The target is an acylphosphatase from Collinsella, or possibly one domain of it: MGIFERMMEHARQFERESGIPEEDVERSGRISPCEAELISKLSSTEGAVRLALLFSGSVQGVGFRWTNQELARDRNLTGWVRNLPDGTVDMETQGAAKSVAAHLERLHAYYRRFGSRIWLESFDELPRVEGESDFEVRF

The starting design is a minibinder of 72 residues: QELPFSPVHQAAVVMRERGFDAAADRLMQAADEKPPSKAGTEVARRILDKLRNGDVSEAEARREVQEFINAN

The site on the target comprises a loop, G61 to G63, the helical stretch from F64 to D74, the nearby strand residue N83, and a second helical stretch from R106 to F114. At the start, the binder's first helix lies against target Y110 and F114, its second helix meets the G61 loop, and its P35 rests on target W66. Every structure and binding outcome here comes from a computer prediction, with nothing measured.

We begin in the binder loop after the second helix. Introduced into the starting design, P35→L produces a large predicted loss in binding. Leucine still touches target W66, but far away the binder's F5 leaves target F114 and its S6 loses a backbone hydrogen bond to target Y110. Proline restricts the backbone, so its job may be to hold the loop in shape.

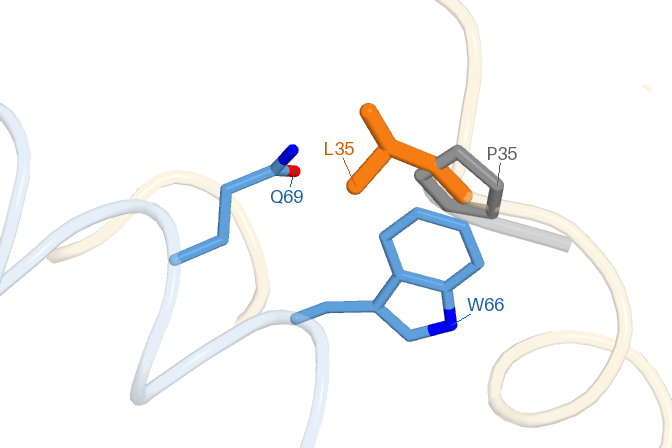
P35→L beside target W66 and Q69, with the old side chain in gray, the new one in orange and target residues in blue. Dashes in these pictures mark polar contacts in a single prediction; a bond that most other predictions lack is treated as absent in the text.

The M28→T mutant is predicted to bind much worse. Methionine reaches from the second helix to target V62 and F114; with threonine, the binder finds no reliable placement. A short, branched, polar side chain probably cannot cover that hydrophobic patch.

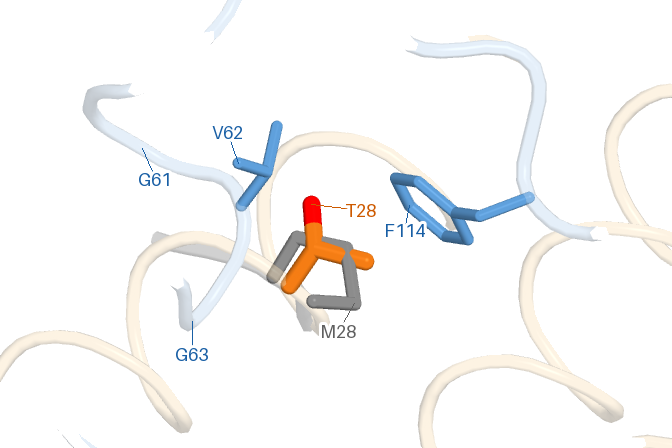
M28→T, overlaid on the earlier pose, with target G61, V62, G63 and F114.

Put simply, S6→Q makes the modelled binder stick more tightly. Serine, in the first helix, offers target Y110 a backbone hydrogen bond, whereas the longer glutamine lies against that tyrosine. The whole binder shifts: its F5 trades target Y110, R113 and F114 for V62, its L3 reaches target Y110, and its P4 meets target E70. This new seating may matter as much as glutamine's own contact. The mutant becomes the best design so far.

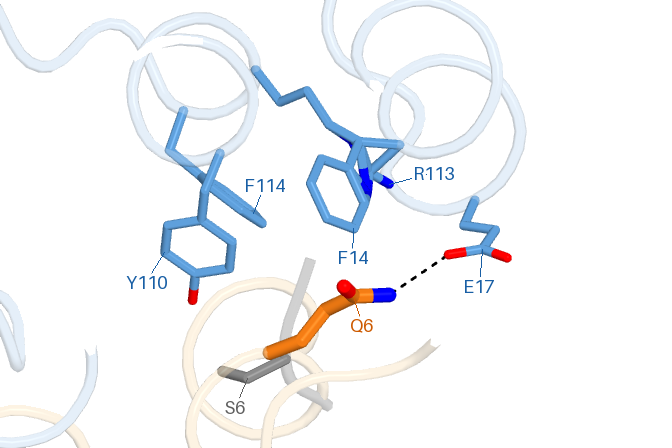
S6→Q, with the old binder overlaid on the new pose, near target Y110, R113 and F114.

Together, Q1→R, P4→I and K34→E are likely an improvement in predicted binding. At the binder's N-terminus, glutamine only grazes target R106, while arginine forms salt bridges with target E70 and D74 and a backbone hydrogen bond to R106. Isoleucine keeps proline's contact with target E70 and adds a hydrogen bond from its backbone, which now has an NH to offer. In the later loop, lysine has no lasting partner, but glutamate's backbone bonds to target W66. We cannot divide the credit, and all three substitutions carry forward.

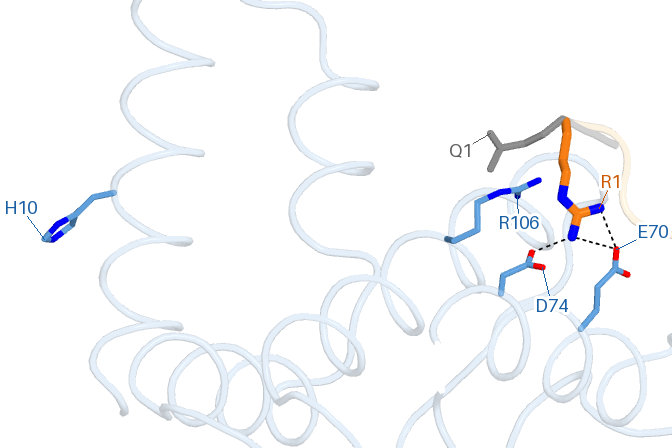
Q1→R with target E70, D74 and R106.

Added to the best design so far, Q6→R produces a predicted loss in binding. Arginine lies against target Y110 as glutamine does, but it brings a positive charge close to target R113. Repulsion is a plausible cause, and glutamine stays.

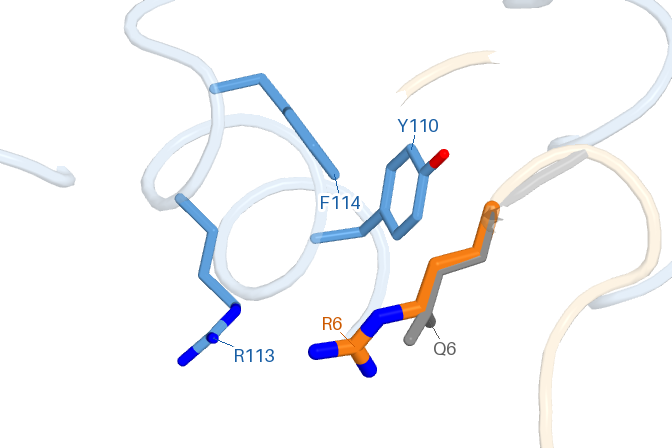
Q6→R with target Y110, R113 and F114.

The P36→L mutant probably binds far worse, according to the prediction. This loop proline sits against target W66, and with leucine no dependable complex emerges. As at position 35, a compact, rigid ring seems to serve beside the tryptophan better than a flexible hydrophobic side chain.

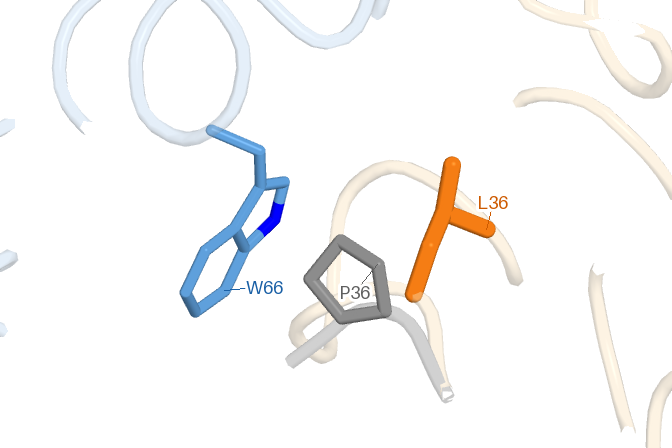
P36→L, overlaid on the earlier pose, with target W66.

In short, E34→N leaves the binder predicted to stick about as before. The backbone hydrogen bond to target W66 disappears, as does the binder's P36 contact with that residue. Apparently neither that bond nor the negative charge is essential. With nothing gained, we keep glutamate.

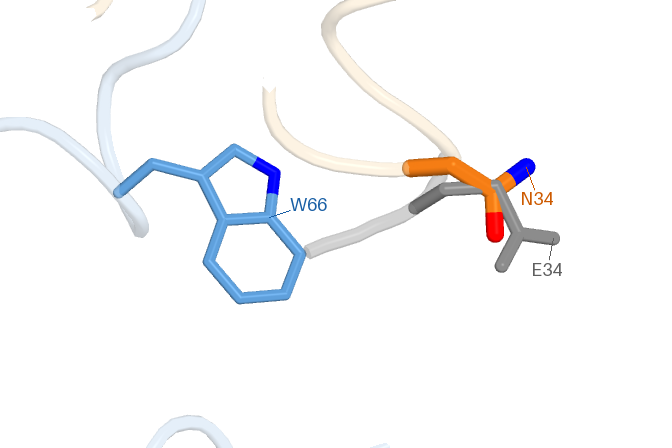
E34→N beside target W66.

A31→E is likely a major setback for predicted binding. Alanine, in the second helix, just brushes target W66, and glutamate makes only glancing contact with target V62, G63 and W66. Meanwhile the binder's R1 and L3 lose contacts with target R106, and its F5 moves against target W66 and T67. A larger, charged group with no partner may disturb the fit here.

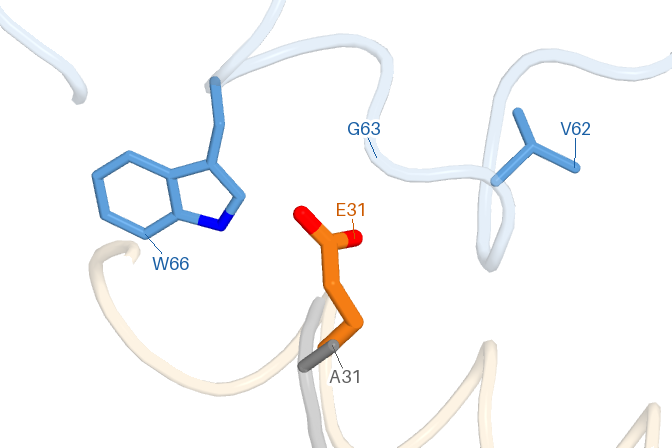
A31→E with target V62, G63 and W66.

Placed in the best design so far, H9→V produces a steep drop in computed binding. Histidine, in the first helix, hydrogen-bonds to target Y110 and nestles among Y110, Y111 and F114. Valine still touches Y110 and F114 but loses Y111 and the hydrogen bond. This aromatic cluster seems to want a ring with polar atoms.

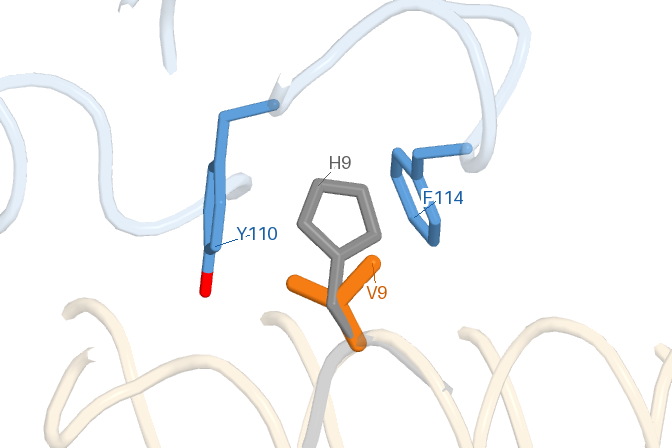
H9→V, with the old binder overlaid on the new pose, near target Y110 and F114.

The Q6→S mutant, which restores the original residue, is expected to bind worse. Serine hydrogen-bonds to target Y110 through both backbone and side chain, and the binder's F5 returns to target Y110, R113 and F114. But the binder's R1 loses target D74 and R106, and its L3 leaves target E70. Glutamine appears to support a seating that lets the N-terminus engage.

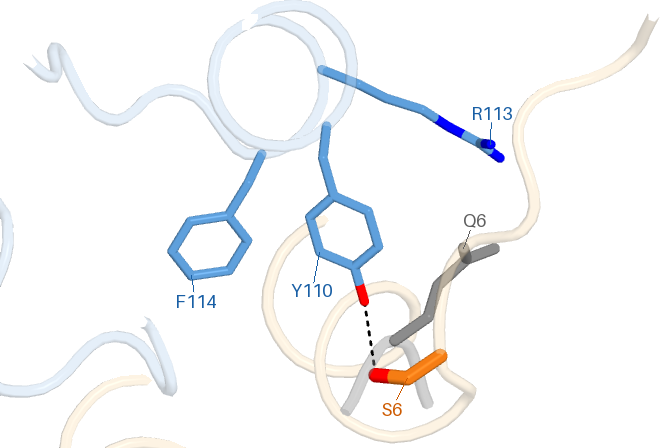
Q6→S with target Y110, R113 and F114.

Put simply, M28→K makes the binder stick far less tightly in the prediction. Methionine rests on target V62, whereas lysine only skims G61 and V62. Lysine has the length that threonine lacks, so the two results suggest that reach alone is insufficient and hydrophobic character matters.

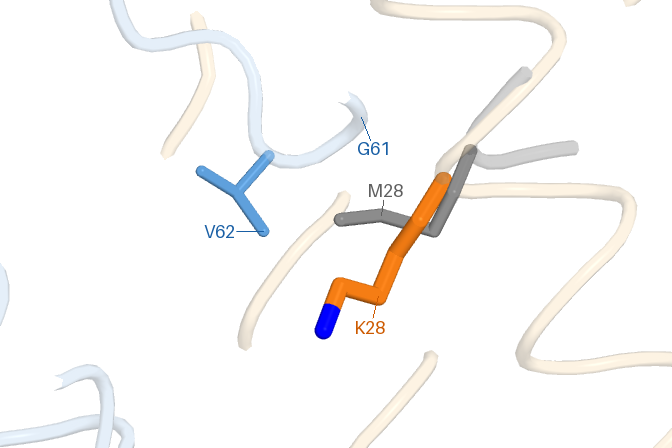
M28→K with target G61 and V62.

F5→L is likely an improvement in modelled binding. Phenylalanine, at the start of the first helix, presses on target V62 and G63, while leucine only lightly meets G63, W66 and Y110. The gains come elsewhere: the binder's H9 hydrogen-bonds to the backbone of target V62, its Q6 backbone bonds to target Y110, and its D32 settles against target G63. The smaller side chain may make room for them. This mutant is now the best design so far.

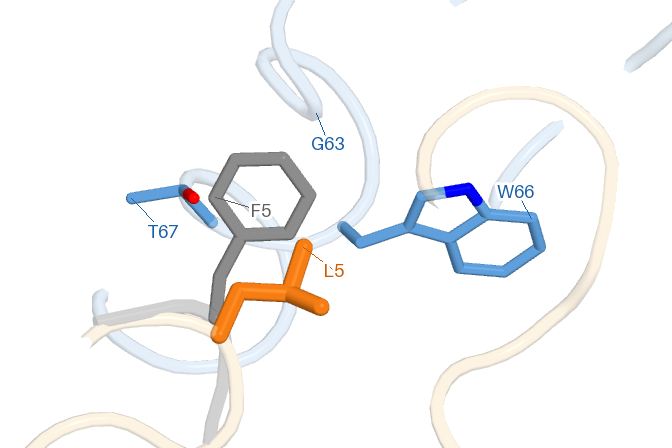
F5→L, with the old binder overlaid on the new pose, near target G63, W66 and T67.

Introduced together, Q6→D, Q10→E and E17→A produce no net change in predicted binding. Aspartate stays against target Y110, and both new acids form salt bridges with target R113. However, position 10 gives up glutamine's contact with target F114, and the binder's H9 loses its hydrogen bond to target Y110. Position 17 has no persistent contact either way. Gains and losses may cancel, and none of these substitutions is kept.

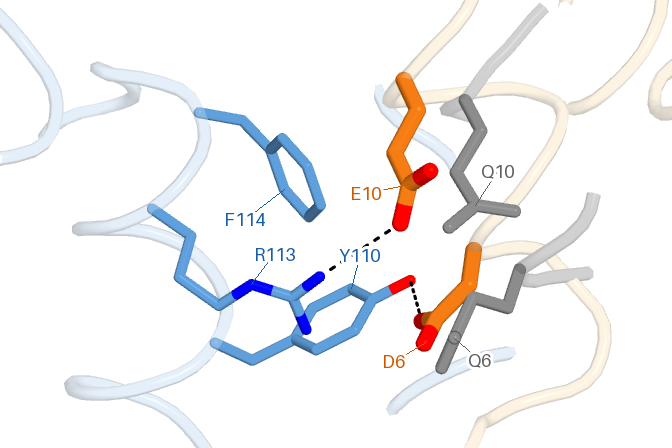
Q6→D and Q10→E with target Y110, R113 and F114.

The mutant combining E2→P, H9→A and E17→S is predicted to bind much worse. Position 2 only grazes target E70 before and after, and position 17 remains unengaged. Alanine at position 9 keeps target F114 but loses histidine's hydrogen bonds and its contacts with target Y110 and Y111. Given the valine result, that is the natural suspect, though the other substitutions may contribute.

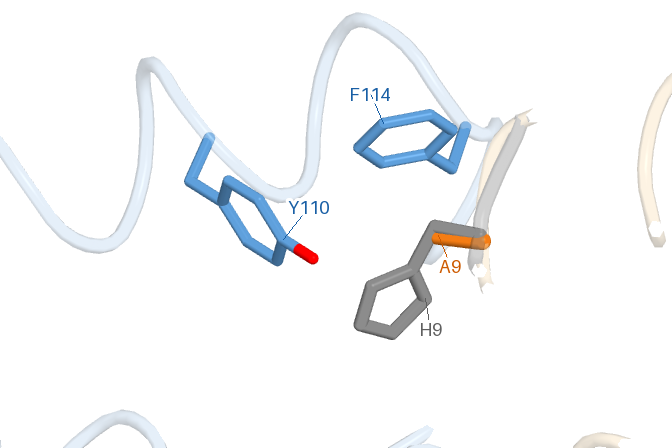
H9→A, with the old binder overlaid on the new pose, near target Y110 and F114.

Taken together, H9→Y, V13→W and E34→Y make the modelled binder stick much less tightly. Tyrosine 9 stays in the aromatic cluster, keeps the bond to the backbone of target V62, and hydrogen-bonds to target Y111 instead of Y110. Tryptophan 13 loses valine's contact with target F114, while tyrosine 34 retains the backbone bond to target W66. Excess bulk on the first helix could be responsible, but no single substitution can be blamed.

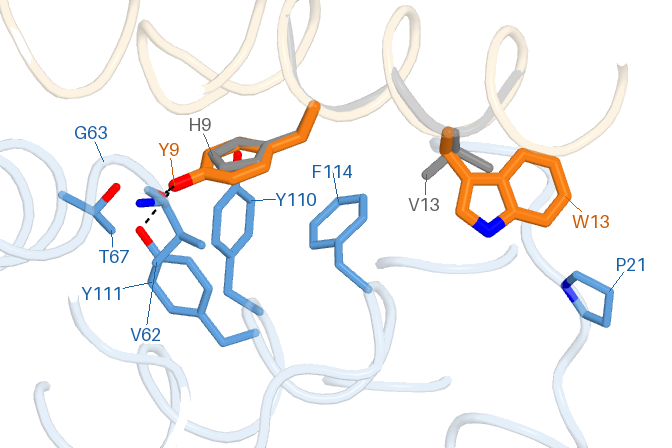
H9→Y and V13→W with target V62, Y110, Y111 and F114.

H9→P is likely a severe setback for predicted binding. Histidine links target V62 to the aromatic cluster, and with proline the binder has no trustworthy position on the target. Proline cannot supply those side-chain hydrogen bonds and may also distort the first helix.

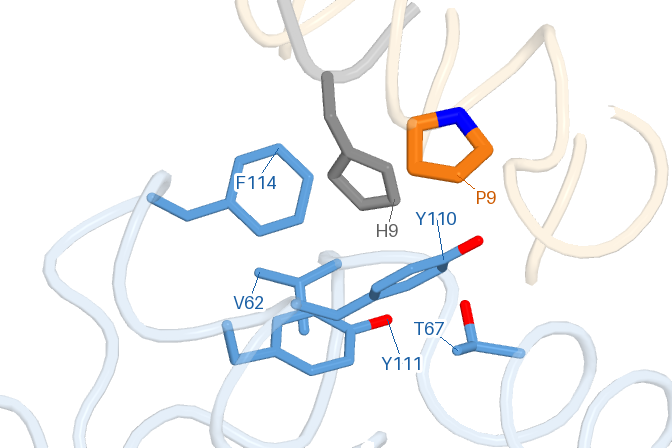
H9→P with target V62, Y110, Y111 and F114.

Added to the best design so far, L3→I, E17→L and M28→T produce a large computed loss in binding. The binder's L3 normally touches target E70, L71 and Y110, its M28 touches target V62, and its E17 has no regular partner. The mutant yields no convincing complex. M28→T alone did the same in the starting design, so it may be enough, and we learn little about the other two.

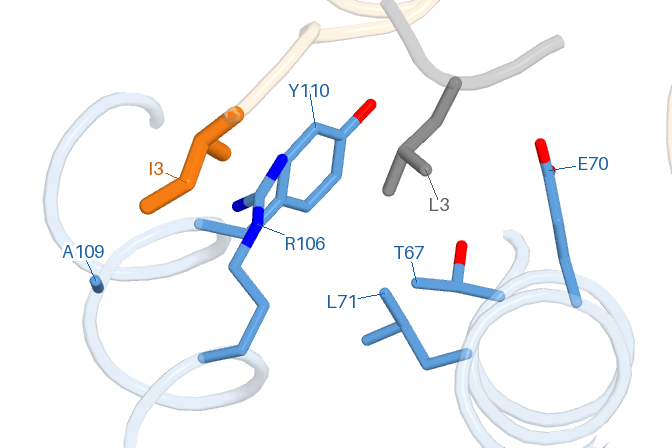
L3→I, overlaid on the earlier pose, with target E70, L71, R106 and Y110.

The D32→V mutant is expected to bind far worse. From the second helix, aspartate hydrogen-bonds to the backbone of target G61 and G63 and forms a salt bridge with R65, while its own backbone bonds to target R65 and W66. Backbone NH groups beside an arginine make a natural home for a negative charge. Valine offers none, which probably explains why no reliable placement remains.

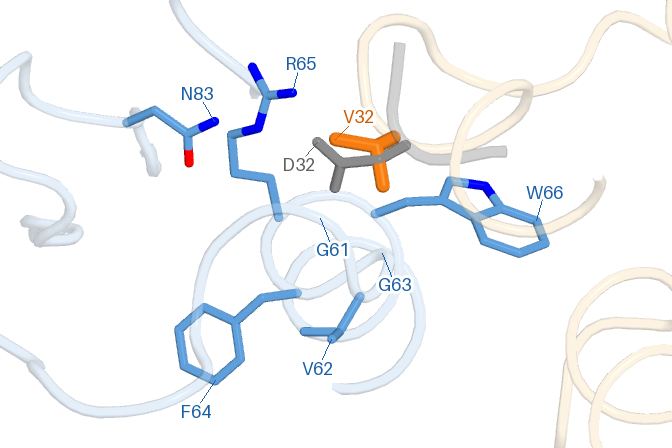
D32→V with target G61, V62, G63, R65 and W66.

Put simply, E17→M leaves the binder predicted to stick far less tightly. Neither side chain, on the first helix, holds a lasting contact with the target. Yet the binder shifts, its R1 loses the salt bridges to target E70 and D74, and its L3 moves from target E70 toward R106 and A109. The contacts do not explain why this substitution moves it.

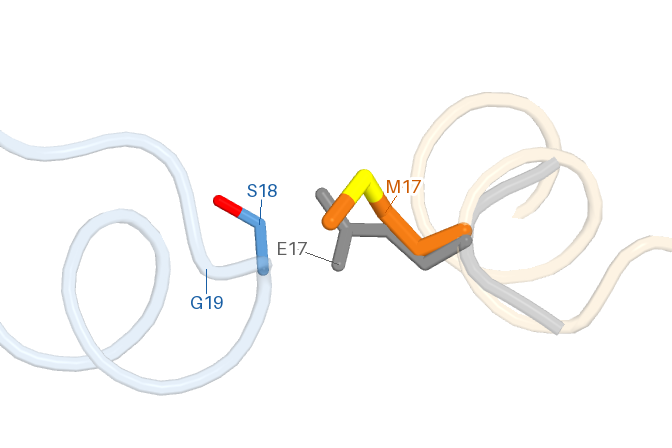
E17→M, with the old binder overlaid on the new pose, near target S18 and G19.

The overall best is the design reached with F5→L, carrying Q1→R, P4→I, F5→L, S6→Q and K34→E. It is predicted to bind far better than the start, with a confidently modelled interface.

Its sequence is: RELILQPVHQAAVVMRERGFDAAADRLMQAADEEPPSKAGTEVARRILDKLRNGDVSEAEARREVQEFINAN

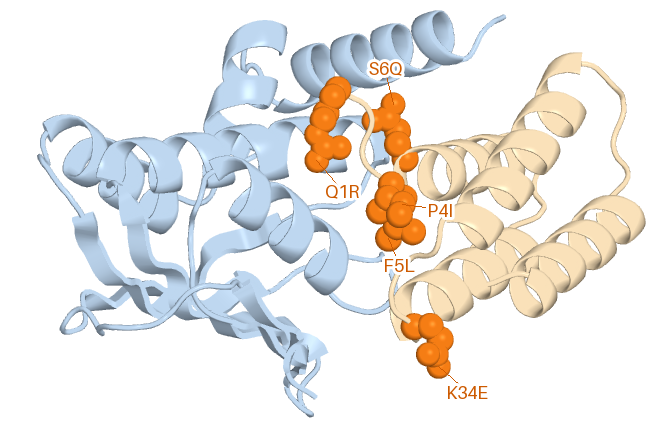
The final complex, with the target in pale blue, the binder in pale orange and side chains that differ from the start as orange spheres.

So what does this target want? The predictions favor a binder with aspartate at 32 for the target's G61 loop and R65, histidine at 9 to link target V62 with Y110, Y111 and F114, and a long hydrophobic methionine at 28 against target V62. Beside target W66 they favor prolines at 35 and 36 and a small alanine at 31, while 34 accepts glutamate or asparagine. They prefer glutamine at 6 against target Y110, and leucine over phenylalanine at 5. Arginine at 1 and isoleucine at 4, facing the target's acidic E70 and D74 patch, are favored as part of a combined change.

The same predictions argue against a positive charge at 6 near target R113, threonine or lysine at 28, glutamate at 31, valine at 32, and leucine in place of either loop proline. Every mutant lacking histidine 9 is predicted to bind much worse. Extra salt bridges to target R113 bring no computed net gain in the combination tried, and methionine at 17 warns us that even a position without steady target contact may not be free to change.